# Reshaping an antibody interface on a dodecin domain-containing protein

The target is a dodecin domain-containing protein from Sphingomonas sp. BK235, possibly just one domain of it, and the binder is an antibody Fv. The structures here are modeled rather than measured, so every change in binding is a prediction.

Target sequence: MPRFAITYSGAGMANVSVERHDSRAEARRAAVSTATSMLLAEGDRFQQGAVDCEVRHEVTGRAERFRVTLSVQKVA

Starting design: VH: QVQLEQSGAEVKKPGSSVKVSCKASGPTANYYAISWVRQAPGQGLEWMGRILPLTGYANYAQKFQGRVTFTADKSTATSYMELRSLKSEDTAVYYCARERFFGKVYGMDVWGLGTTVTVSS VL: DIVMTQSPLSLPVIPGEPASISCRSSQSLLYSNGINYLDWYLQKPGQSPQLLIYLASNRFSGVPDRFSGSGSGTDFTLTISRVEAEDVGVYYCLQTLQVQPRTFGGGTKLEIK

This is the structural model for those sequences.
């Protein structure tokens, strides 16, 4: 089971979690789950409600970068 | 002002299962990870894994993979740890703890009081 | 797995004197972002563990400033500048860089003489 370094960043803060997953797709799902929880728990700390993520395979160095956002918009 | 309330002590026979509950209070109860940590009598702390109650996503220590299941019920803000095929070496106090991910504080900042599980023949 | 080794196993201290507790990891806990993924916890007699220091050197809210964390990479130290009676208990380090599993040190029992 390969290792992935999952990096989270926003509002001048950063964290990393080194996790074993069966695939890059599973690592990405874990990252999205974590980022979503962060936004709901502490979203007021991110002015635009966003967490930047990087999922990097530790052996190959291949990385995927994406942004998870939470927004609330008035609808009329 | 988060508090974690755990279920009461249990006495179990080898080969059976135990399910320990951990109820979180407060308006953000479902948004933080819940970690499970155990401590055998006279021994140190052992991390078992964590769950994200919001999504149900869980990470397990390899040692427990296949034998432990974490679940969460968002409507009651209660997380559960089920340990199967119990052995005498599973006799321990089982703690749940809230884990902060982000912001100025990291780590397991709120702990339950622990649930004693005794496995005896 | 990352193995965490604490020393000493037991540490008797006279109140008012300093104490130091060592924690060593089998692998570096310093990630390329410049952060060390090492926490310290205290378990007082009969109580649940409590967070003292996170990310090697950051004091948790409400923790007295006589507690400080230092070190980097594989070597970390918890220092208590003046030990008080309420500081008795078992101190654990925890590596949080790798998740499967996260690993605690074996513990250091602080005792007052």
């Amino acid at each position: 089971m390969p290792r992935f370094a999952i990096t989270y960043s926003g509002a001048g803060m950063a964290n990393v979690s080194v996790e074993r997953h069966d695939s890059r797709a599973e690592a990405r799902r874990a990252a999205v789950s974590t980022a979503t929880s962060m936004l709901l728990a502490e979203g007021d700390r991110f002015q635009q409600g966003a967490v930047d993520c990087e999922v990097r395979h530790e052996v190959t160095g291949r990385a995927e970068r994406f942004r998870v956002t939470l927004s609330v918009q008035k609808v009329a | 002002q988060v508090q974690l309330e755990q279920s009461g002590a249990e006495v179990k026979k080898p080969g059976s299962s135990v399910k320990v509950s951990c109820k979180a209070s407060g308006p953000t109860a479902n948004y933080y990870a819940i970690s499970w940590v155990r401590q055998a009598p006279g021994q140190g702390l052992e991390w078992m894994g964590r769950i994200l109650p919001l999504t149900g996503y869980a990470n397990y220590a390899q040692k427990f993979q296949g034998r432990v299941t974490f679940t969460a019920d968002k409507s009651t803000a209660t997380s559960y740890m089920e340990l199967r095929s119990l052995k005498s070496e599973d006799t321990a106090v089982y703690y749940c703890a809230r884990e902060r991910f982000f912001g100025k504080v990291y780590g397991m900042d709120v702990w339950g009081l622990g649930t004693t599980v005794t496995v005896s023949s | 797995d990352i193995v965490m080794t604490q020393s000493p196993l037991s540490l008797p201290v006279i109140p008012g004197e300093p104490a130091s507790i060592s924690c060593r990891s089998s692998q570096s806990l310093l990630y390329s972002n410049g952060i060390n993924y090492l926490d310290w916890y205290l378990q007082k007699p009969g109580q649940s563990p409590q967070l003292l220091i996170y990310l090697a050197s950051n004091r948790f809210s409400g923790v007295p400033d006589r507690f400080s964390g230092s070190g980097s990479g594989t070597d970390f130290t918890l220092t208590i500048s003046r030990v008080e009676a309420e500081d008795v208990g078992v101190y654990y380090c925890l590596q949080t860089l790798q998740v499967q599993p996260r690993t605690f040190g074996g513990g250091t029992k602080l005792e007052i003489k």

Antibody residues carry HC (heavy chain) or LC (light chain) and are numbered sequentially along each chain. Residues without a prefix are the target's.

The heavy chain covers a helix on the target. HC L52, HC L54, HC T55 and HC Y57 follow it from A30 to L40, HC Y31 and HC Y32 sit around A41, and HC R100 forms a salt bridge with E42. From CDR-H3, HC F101 and HC F102 meet M38 and reach toward the neighboring strand and loop. The light chain follows that strand, with LC Y31 and LC Y37 against V16 and the CDR-L3 backbone hydrogen-bonded to V18. On the same strand, HC R50 pairs with E19.

## 1. HC F102K/Y106T and LC Y31R

With HC F102K/Y106T and LC Y31R, computed binding goes down sharply. Originally, HC F102 lies among M13, M38 and F46, HC Y106 hydrogen-bonds to the A14 backbone, and LC Y31 touches A5 and V16. The mutant cannot be placed reliably. Losing so much aromatic packing at once may be the trouble, but no single mutation can be blamed.

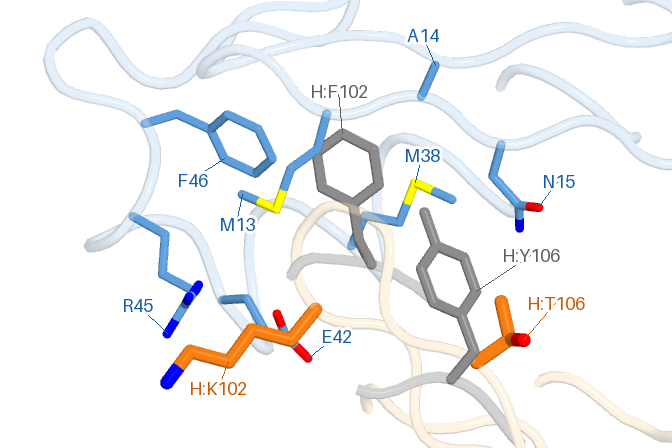
HC F102K/Y106T overlaid on the earlier pose near M13, N15 and M38, with old side chains gray, new ones orange and target residues blue. Each close-up shows one of several predicted models, with close polar atoms joined by dashes; only those that persist from model to model count as bonds in the text.

## 2. HC Y31L/Y32F

HC Y31L/Y32F lowers computed binding. The leucine keeps the old contacts with L40 and A41, while HC F32 holds A41 but loses E42, and HC F101 comes off S37. The missing hydroxyl at HC 32 may matter beside an acidic residue, although that change is not tested alone.

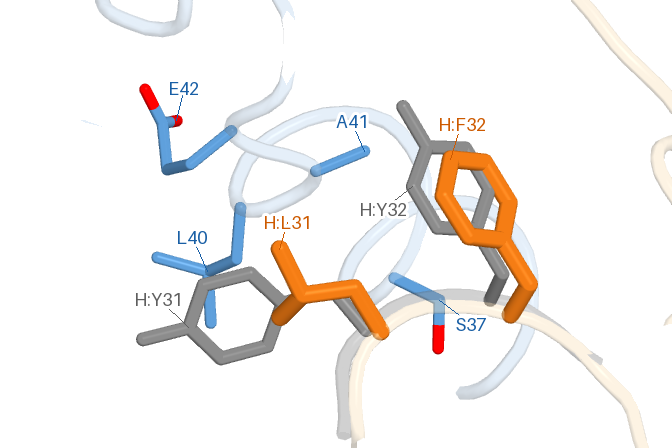
HC Y31L/Y32F beside target L40, A41 and E42.

## 3. HC Y57M and LC Y31M

Pairing HC Y57M with LC Y31M sends computed binding far down. The heavy-chain tyrosine rests on H21 and A30, and the light-chain one on A5 and V16. No dependable pose emerges for the methionines, so contacts cannot tell us which is responsible.

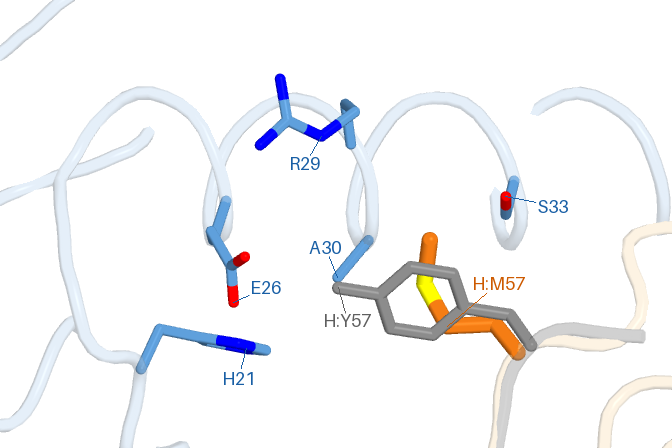
HC Y57M overlaid on the earlier pose near H21, A30 and S33.

## 4. HC N59H/F102N and LC V99K

For HC N59H/F102N with LC V99K, computed binding drops. HC H59 gains a hydrogen bond to E19, and LC K99 keeps the V18 backbone pairing while bonding to S17 and forming a salt bridge with E19. But HC R50 loses its own bridge to E19, and HC N102 retains only M38 from the phenylalanine's broad patch. The new polar contacts apparently fail to repay those losses.

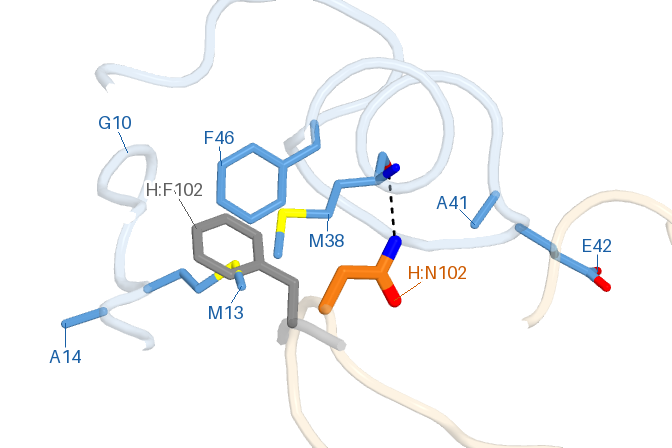
HC F102N among target M13, M38 and F46.

## 5. HC Y32D and LC L97V

HC Y32D with LC L97V brings a large fall in computed binding. The mutant has no trustworthy pose. In the starting geometry, the aspartate would replace a ring lying on A41 and E42 and might repel the glutamate, while the shorter, branched valine could disturb the fit against V18.

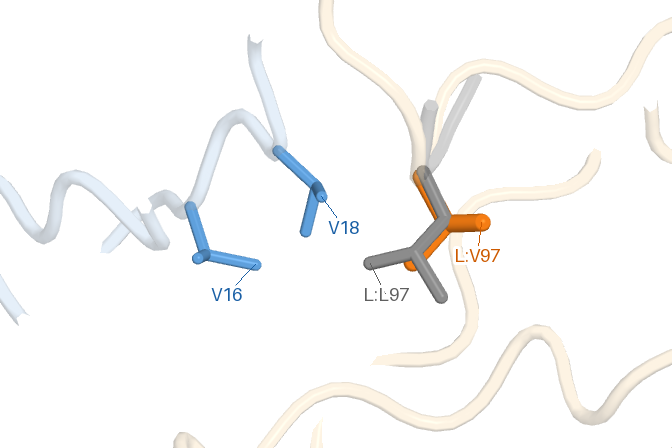
LC L97V superposed on the earlier pose beside V16 and V18.

## 6. LC Y37W/L97S

The LC Y37W/L97S mutant loses much of its computed binding. Both original residues hold the target strand through packing and hydrogen bonds, LC Y37 at V16 and LC L97 at V18. Tryptophan lacks the hydroxyl and serine offers little nonpolar surface, which could loosen that hold, but the pose is too uncertain to check.

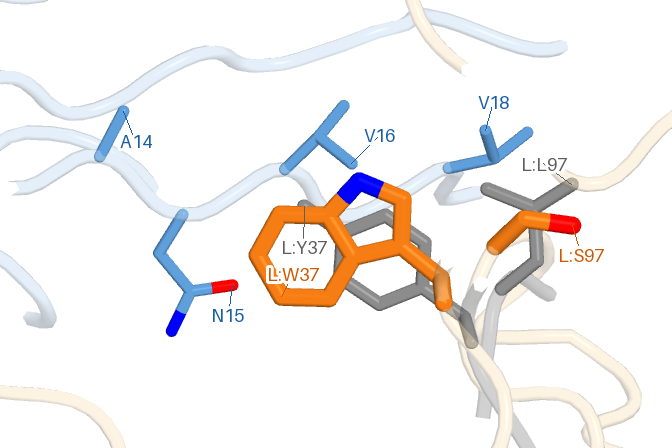
LC Y37W/L97S with target N15, V16 and V18.

## 7. HC N59D and LC Y31A/V99N

Combining HC N59D with LC Y31A/V99N takes computed binding steeply down. The complex again cannot be modeled with confidence. Alanine probably gives up the tyrosine's packing on V16, the aspartate would put a negative charge near E19, and the asparagine replaces a valine lying against that same glutamate.

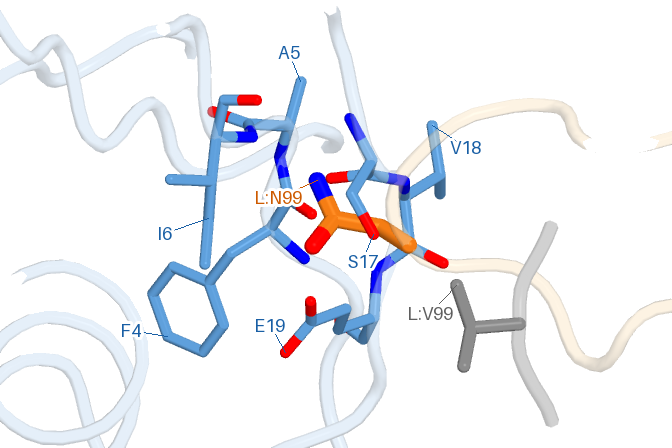
LC V99N overlaid on the earlier pose near S17, V18 and E19.

## 8. HC L54D/R100I/F102K

After HC L54D/R100I/F102K, computed binding goes down. HC D54 only grazes L40, where leucine covers T36 and L40, and HC I100 forfeits the E42 salt bridge. HC K102 lies against E42 instead of the patch around M38, and HC F101 loses its N15 hydrogen bond and T34 contact. A new contact between HC K104 and G12 seems too little compensation.

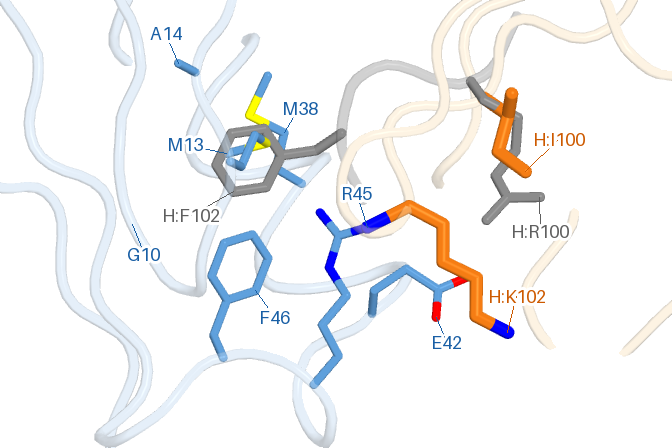
HC R100I/F102K near target M13, M38 and E42.

## 9. HC Y31L/L52G/N59A

HC Y31L/L52G/N59A also reduces computed binding. HC L31 still reaches L40 and A41, but glycine leaves nothing to lie on S33 and T34, and HC A59 makes no lasting contact. CDR-H2 rearranges its contacts, with HC P53 meeting S33 and S37 while HC L54 leaves L40. Poorer packing along the helix is a plausible cause.

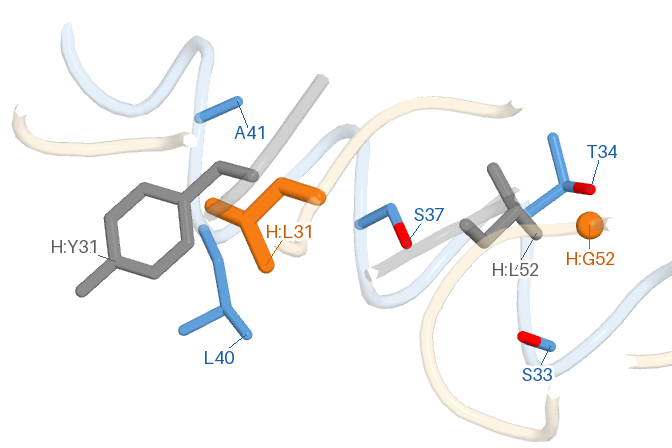
HC Y31L/L52G along target S33, T34, L40 and A41.

## 10. HC Y57T and LC Q100N/R102M

With HC Y57T and LC Q100N/R102M, computed binding falls a long way. HC T57 loses H21 and A30 and merely brushes S33. LC N100 keeps the hydrogen bond to the R20 backbone, and LC 102 has no stable target contact before or after. Threonine may be too short, though the contacts do not fully explain so large a drop.

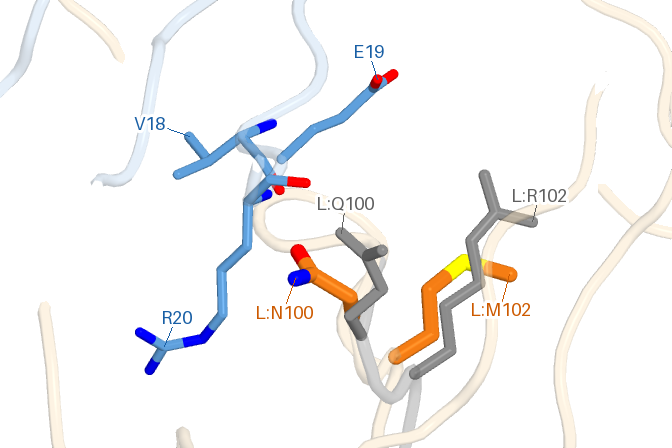
LC Q100N/R102M with target V18, E19 and R20.

## 11. HC Y57M and LC Q100D

HC Y57M with LC Q100D raises computed binding, and this mutant replaces the starting design as the best design so far. Methionine keeps the A30 contact that threonine loses and also lies on S33. LC D100 preserves the bond to the R20 backbone, adds one through its own backbone, and packs against E19 and R20. Elsewhere, HC Y32 bonds to E42 and LC Q98 to R3.

The credit cannot be divided, but HC Y57M is evidently tolerable here, which casts suspicion on LC Y31M in mutant 3.

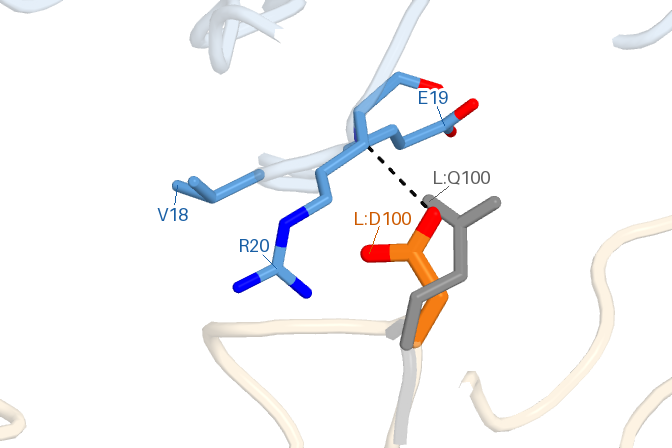
LC Q100D beside target E19 and R20.

## 12. HC Y31W/F102K and LC D100Y

Adding HC Y31W/F102K and LC D100Y drives computed binding far below the best design so far. The replaced residues touch separate regions: HC Y31 at L40 and A41, HC F102 at M13, M38 and E42, and LC D100 at E19 and R20. Without a credible pose, crowding by the larger rings cannot be distinguished from lost packing.

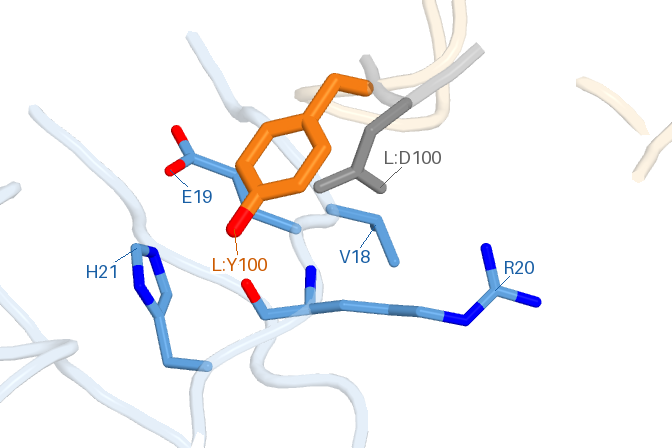
LC D100Y superposed on the earlier pose near E19, R20 and H21.

## 13. HC F101W/G103L/Y106N

With HC F101W/G103L/Y106N, computed binding goes up, and all three mutations join those of mutant 11. Where phenylalanine packs against T34 and M38, HC W101 spans M13, N15, S37, M38, A41 and E42. HC L103 turns a glancing contact into packing along G12 to A14, with a backbone hydrogen bond to G12. HC N106 hydrogen-bonds to N15 instead of resting on it.

The likely benefit is a CDR-H3 that better bridges loop, strand and helix. Meanwhile, HC F102 leaves M38 and now sits against G12 and E42.

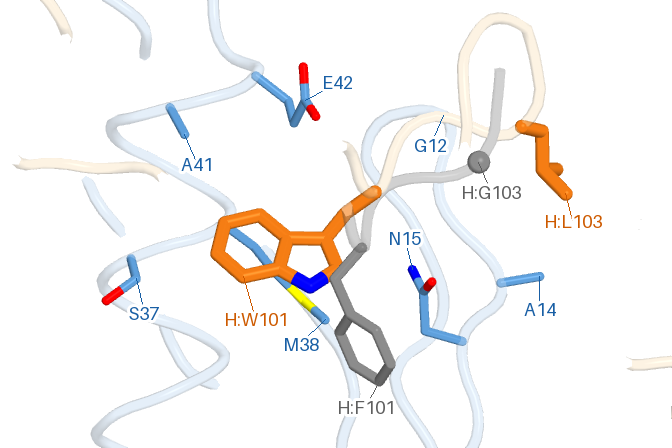
HC F101W/G103L among target G12, N15, M38 and E42.

## 14. HC E99Y/F102K and LC Y31I

HC E99Y/F102K with LC Y31I lifts computed binding again, and all three are carried forward. HC K102 keeps the G12 and E42 contacts, adds M13, and hydrogen-bonds to the backbones of A11 and E42. LC I31 loses T7 but holds V16, LC D1 gains a salt bridge to R3, and HC 99 makes no steady contact as either residue.

Every earlier mutant containing HC F102K lowers computed binding. Perhaps HC W101 now covers M38 well enough to free its neighbor for bonding to backbone carbonyls, though the accompanying mutations differ too.

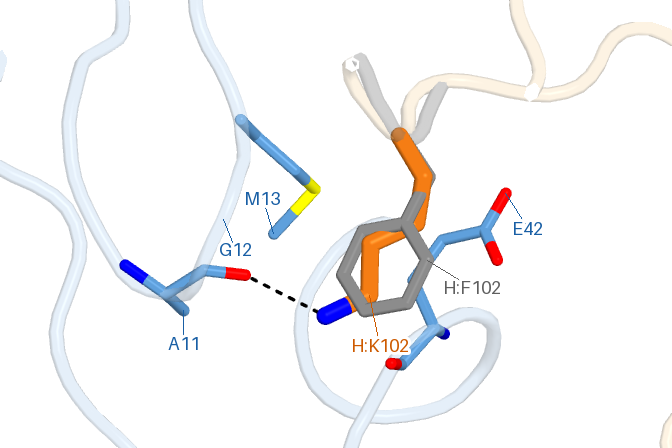
HC F102K with target A11, G12, M13 and E42.

## 15. HC Y31N/L54T

HC Y31N/L54T leaves computed binding about level and is not kept. HC N31 maintains the L40 and A41 contacts and adds a hydrogen bond to the L40 backbone, while HC T54 trades L40 for S37. The salt bridge from HC R50 to E19 disappears, so gains and losses may roughly cancel.

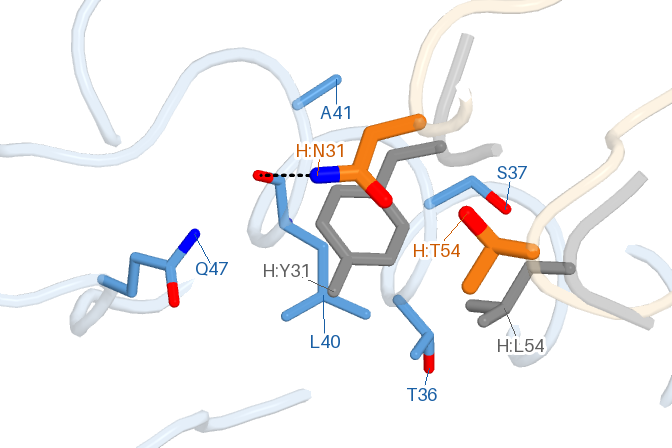
HC Y31N/L54T near target S37, L40 and A41.

## 16. HC W101F/N106Y and LC D100E

Making the reversions HC W101F/N106Y together with LC D100E brings computed binding down. Phenylalanine keeps N15 and M38 but no longer covers M13, S37 or A41. HC Y106 rests on A14 without the N15 hydrogen bond, and LC E100 stops packing against R20. This supports the reading of mutant 13, although the longer glutamate could share the blame.

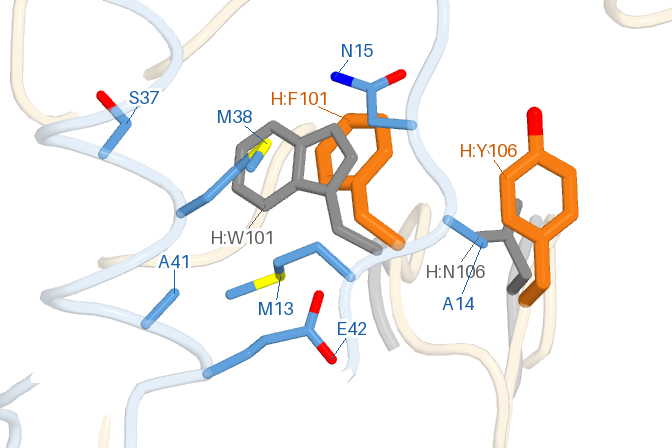
HC W101F/N106Y among target M13, N15, M38 and A41.

## The final design and what the target wants

The best design overall is mutant 14, carrying HC Y57M/E99Y/F101W/F102K/G103L/Y106N and LC Y31I/Q100D. Its computed binding is far above that of the starting design, and its interface is modeled with confidence.

Final sequence: VH: QVQLEQSGAEVKKPGSSVKVSCKASGPTANYYAISWVRQAPGQGLEWMGRILPLTGMANYAQKFQGRVTFTADKSTATSYMELRSLKSEDTAVYYCARYRWKLKVNGMDVWGLGTTVTVSS VL: DIVMTQSPLSLPVIPGEPASISCRSSQSLLISNGINYLDWYLQKPGQSPQLLIYLASNRFSGVPDRFSGSGSGTDFTLTISRVEAEDVGVYYCLQTLQVDPRTFGGGTKLEIK

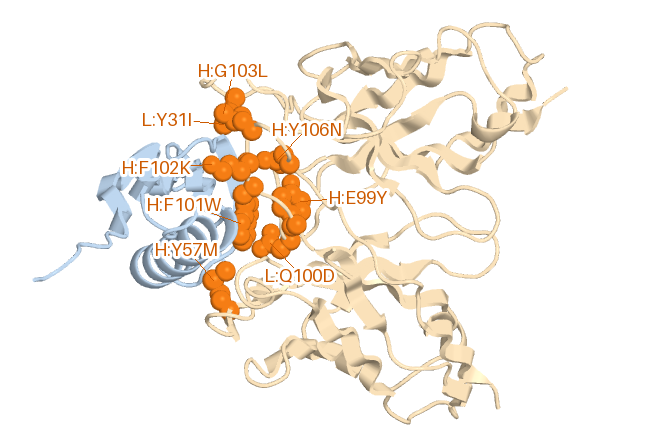
The whole final complex, with the target pale blue, the antibody pale orange and side chains that differ from the start as orange spheres.

The predictions favor a binder that holds the target's helix, strand and A11 to M13 loop together, though mutations always come in groups and each preference is an inference. At the center, they favor a large aromatic at HC 101, a hydrophobic side chain at HC 103 and a small hydrogen-bonding partner for N15 at HC 106. Lysine at HC 102 appears in an improved design only with those neighbors.

Along the strand, the favored designs keep the CDR-L3 backbone paired with V18, tyrosine at LC 37, tyrosine or isoleucine at LC 31, and aspartate at LC 100 beside R20. Along the helix, they keep leucine at HC 52 and enough length at HC 57 to reach A30. HC R50 and HC R100 supply the positive charges for E19 and E42.

The changes to avoid, on these predictions, are trimming packing residues to very small ones, putting aspartate at HC 32 or HC 59 near the target's glutamates, and making HC 102 polar before its packing role is covered by a neighbor.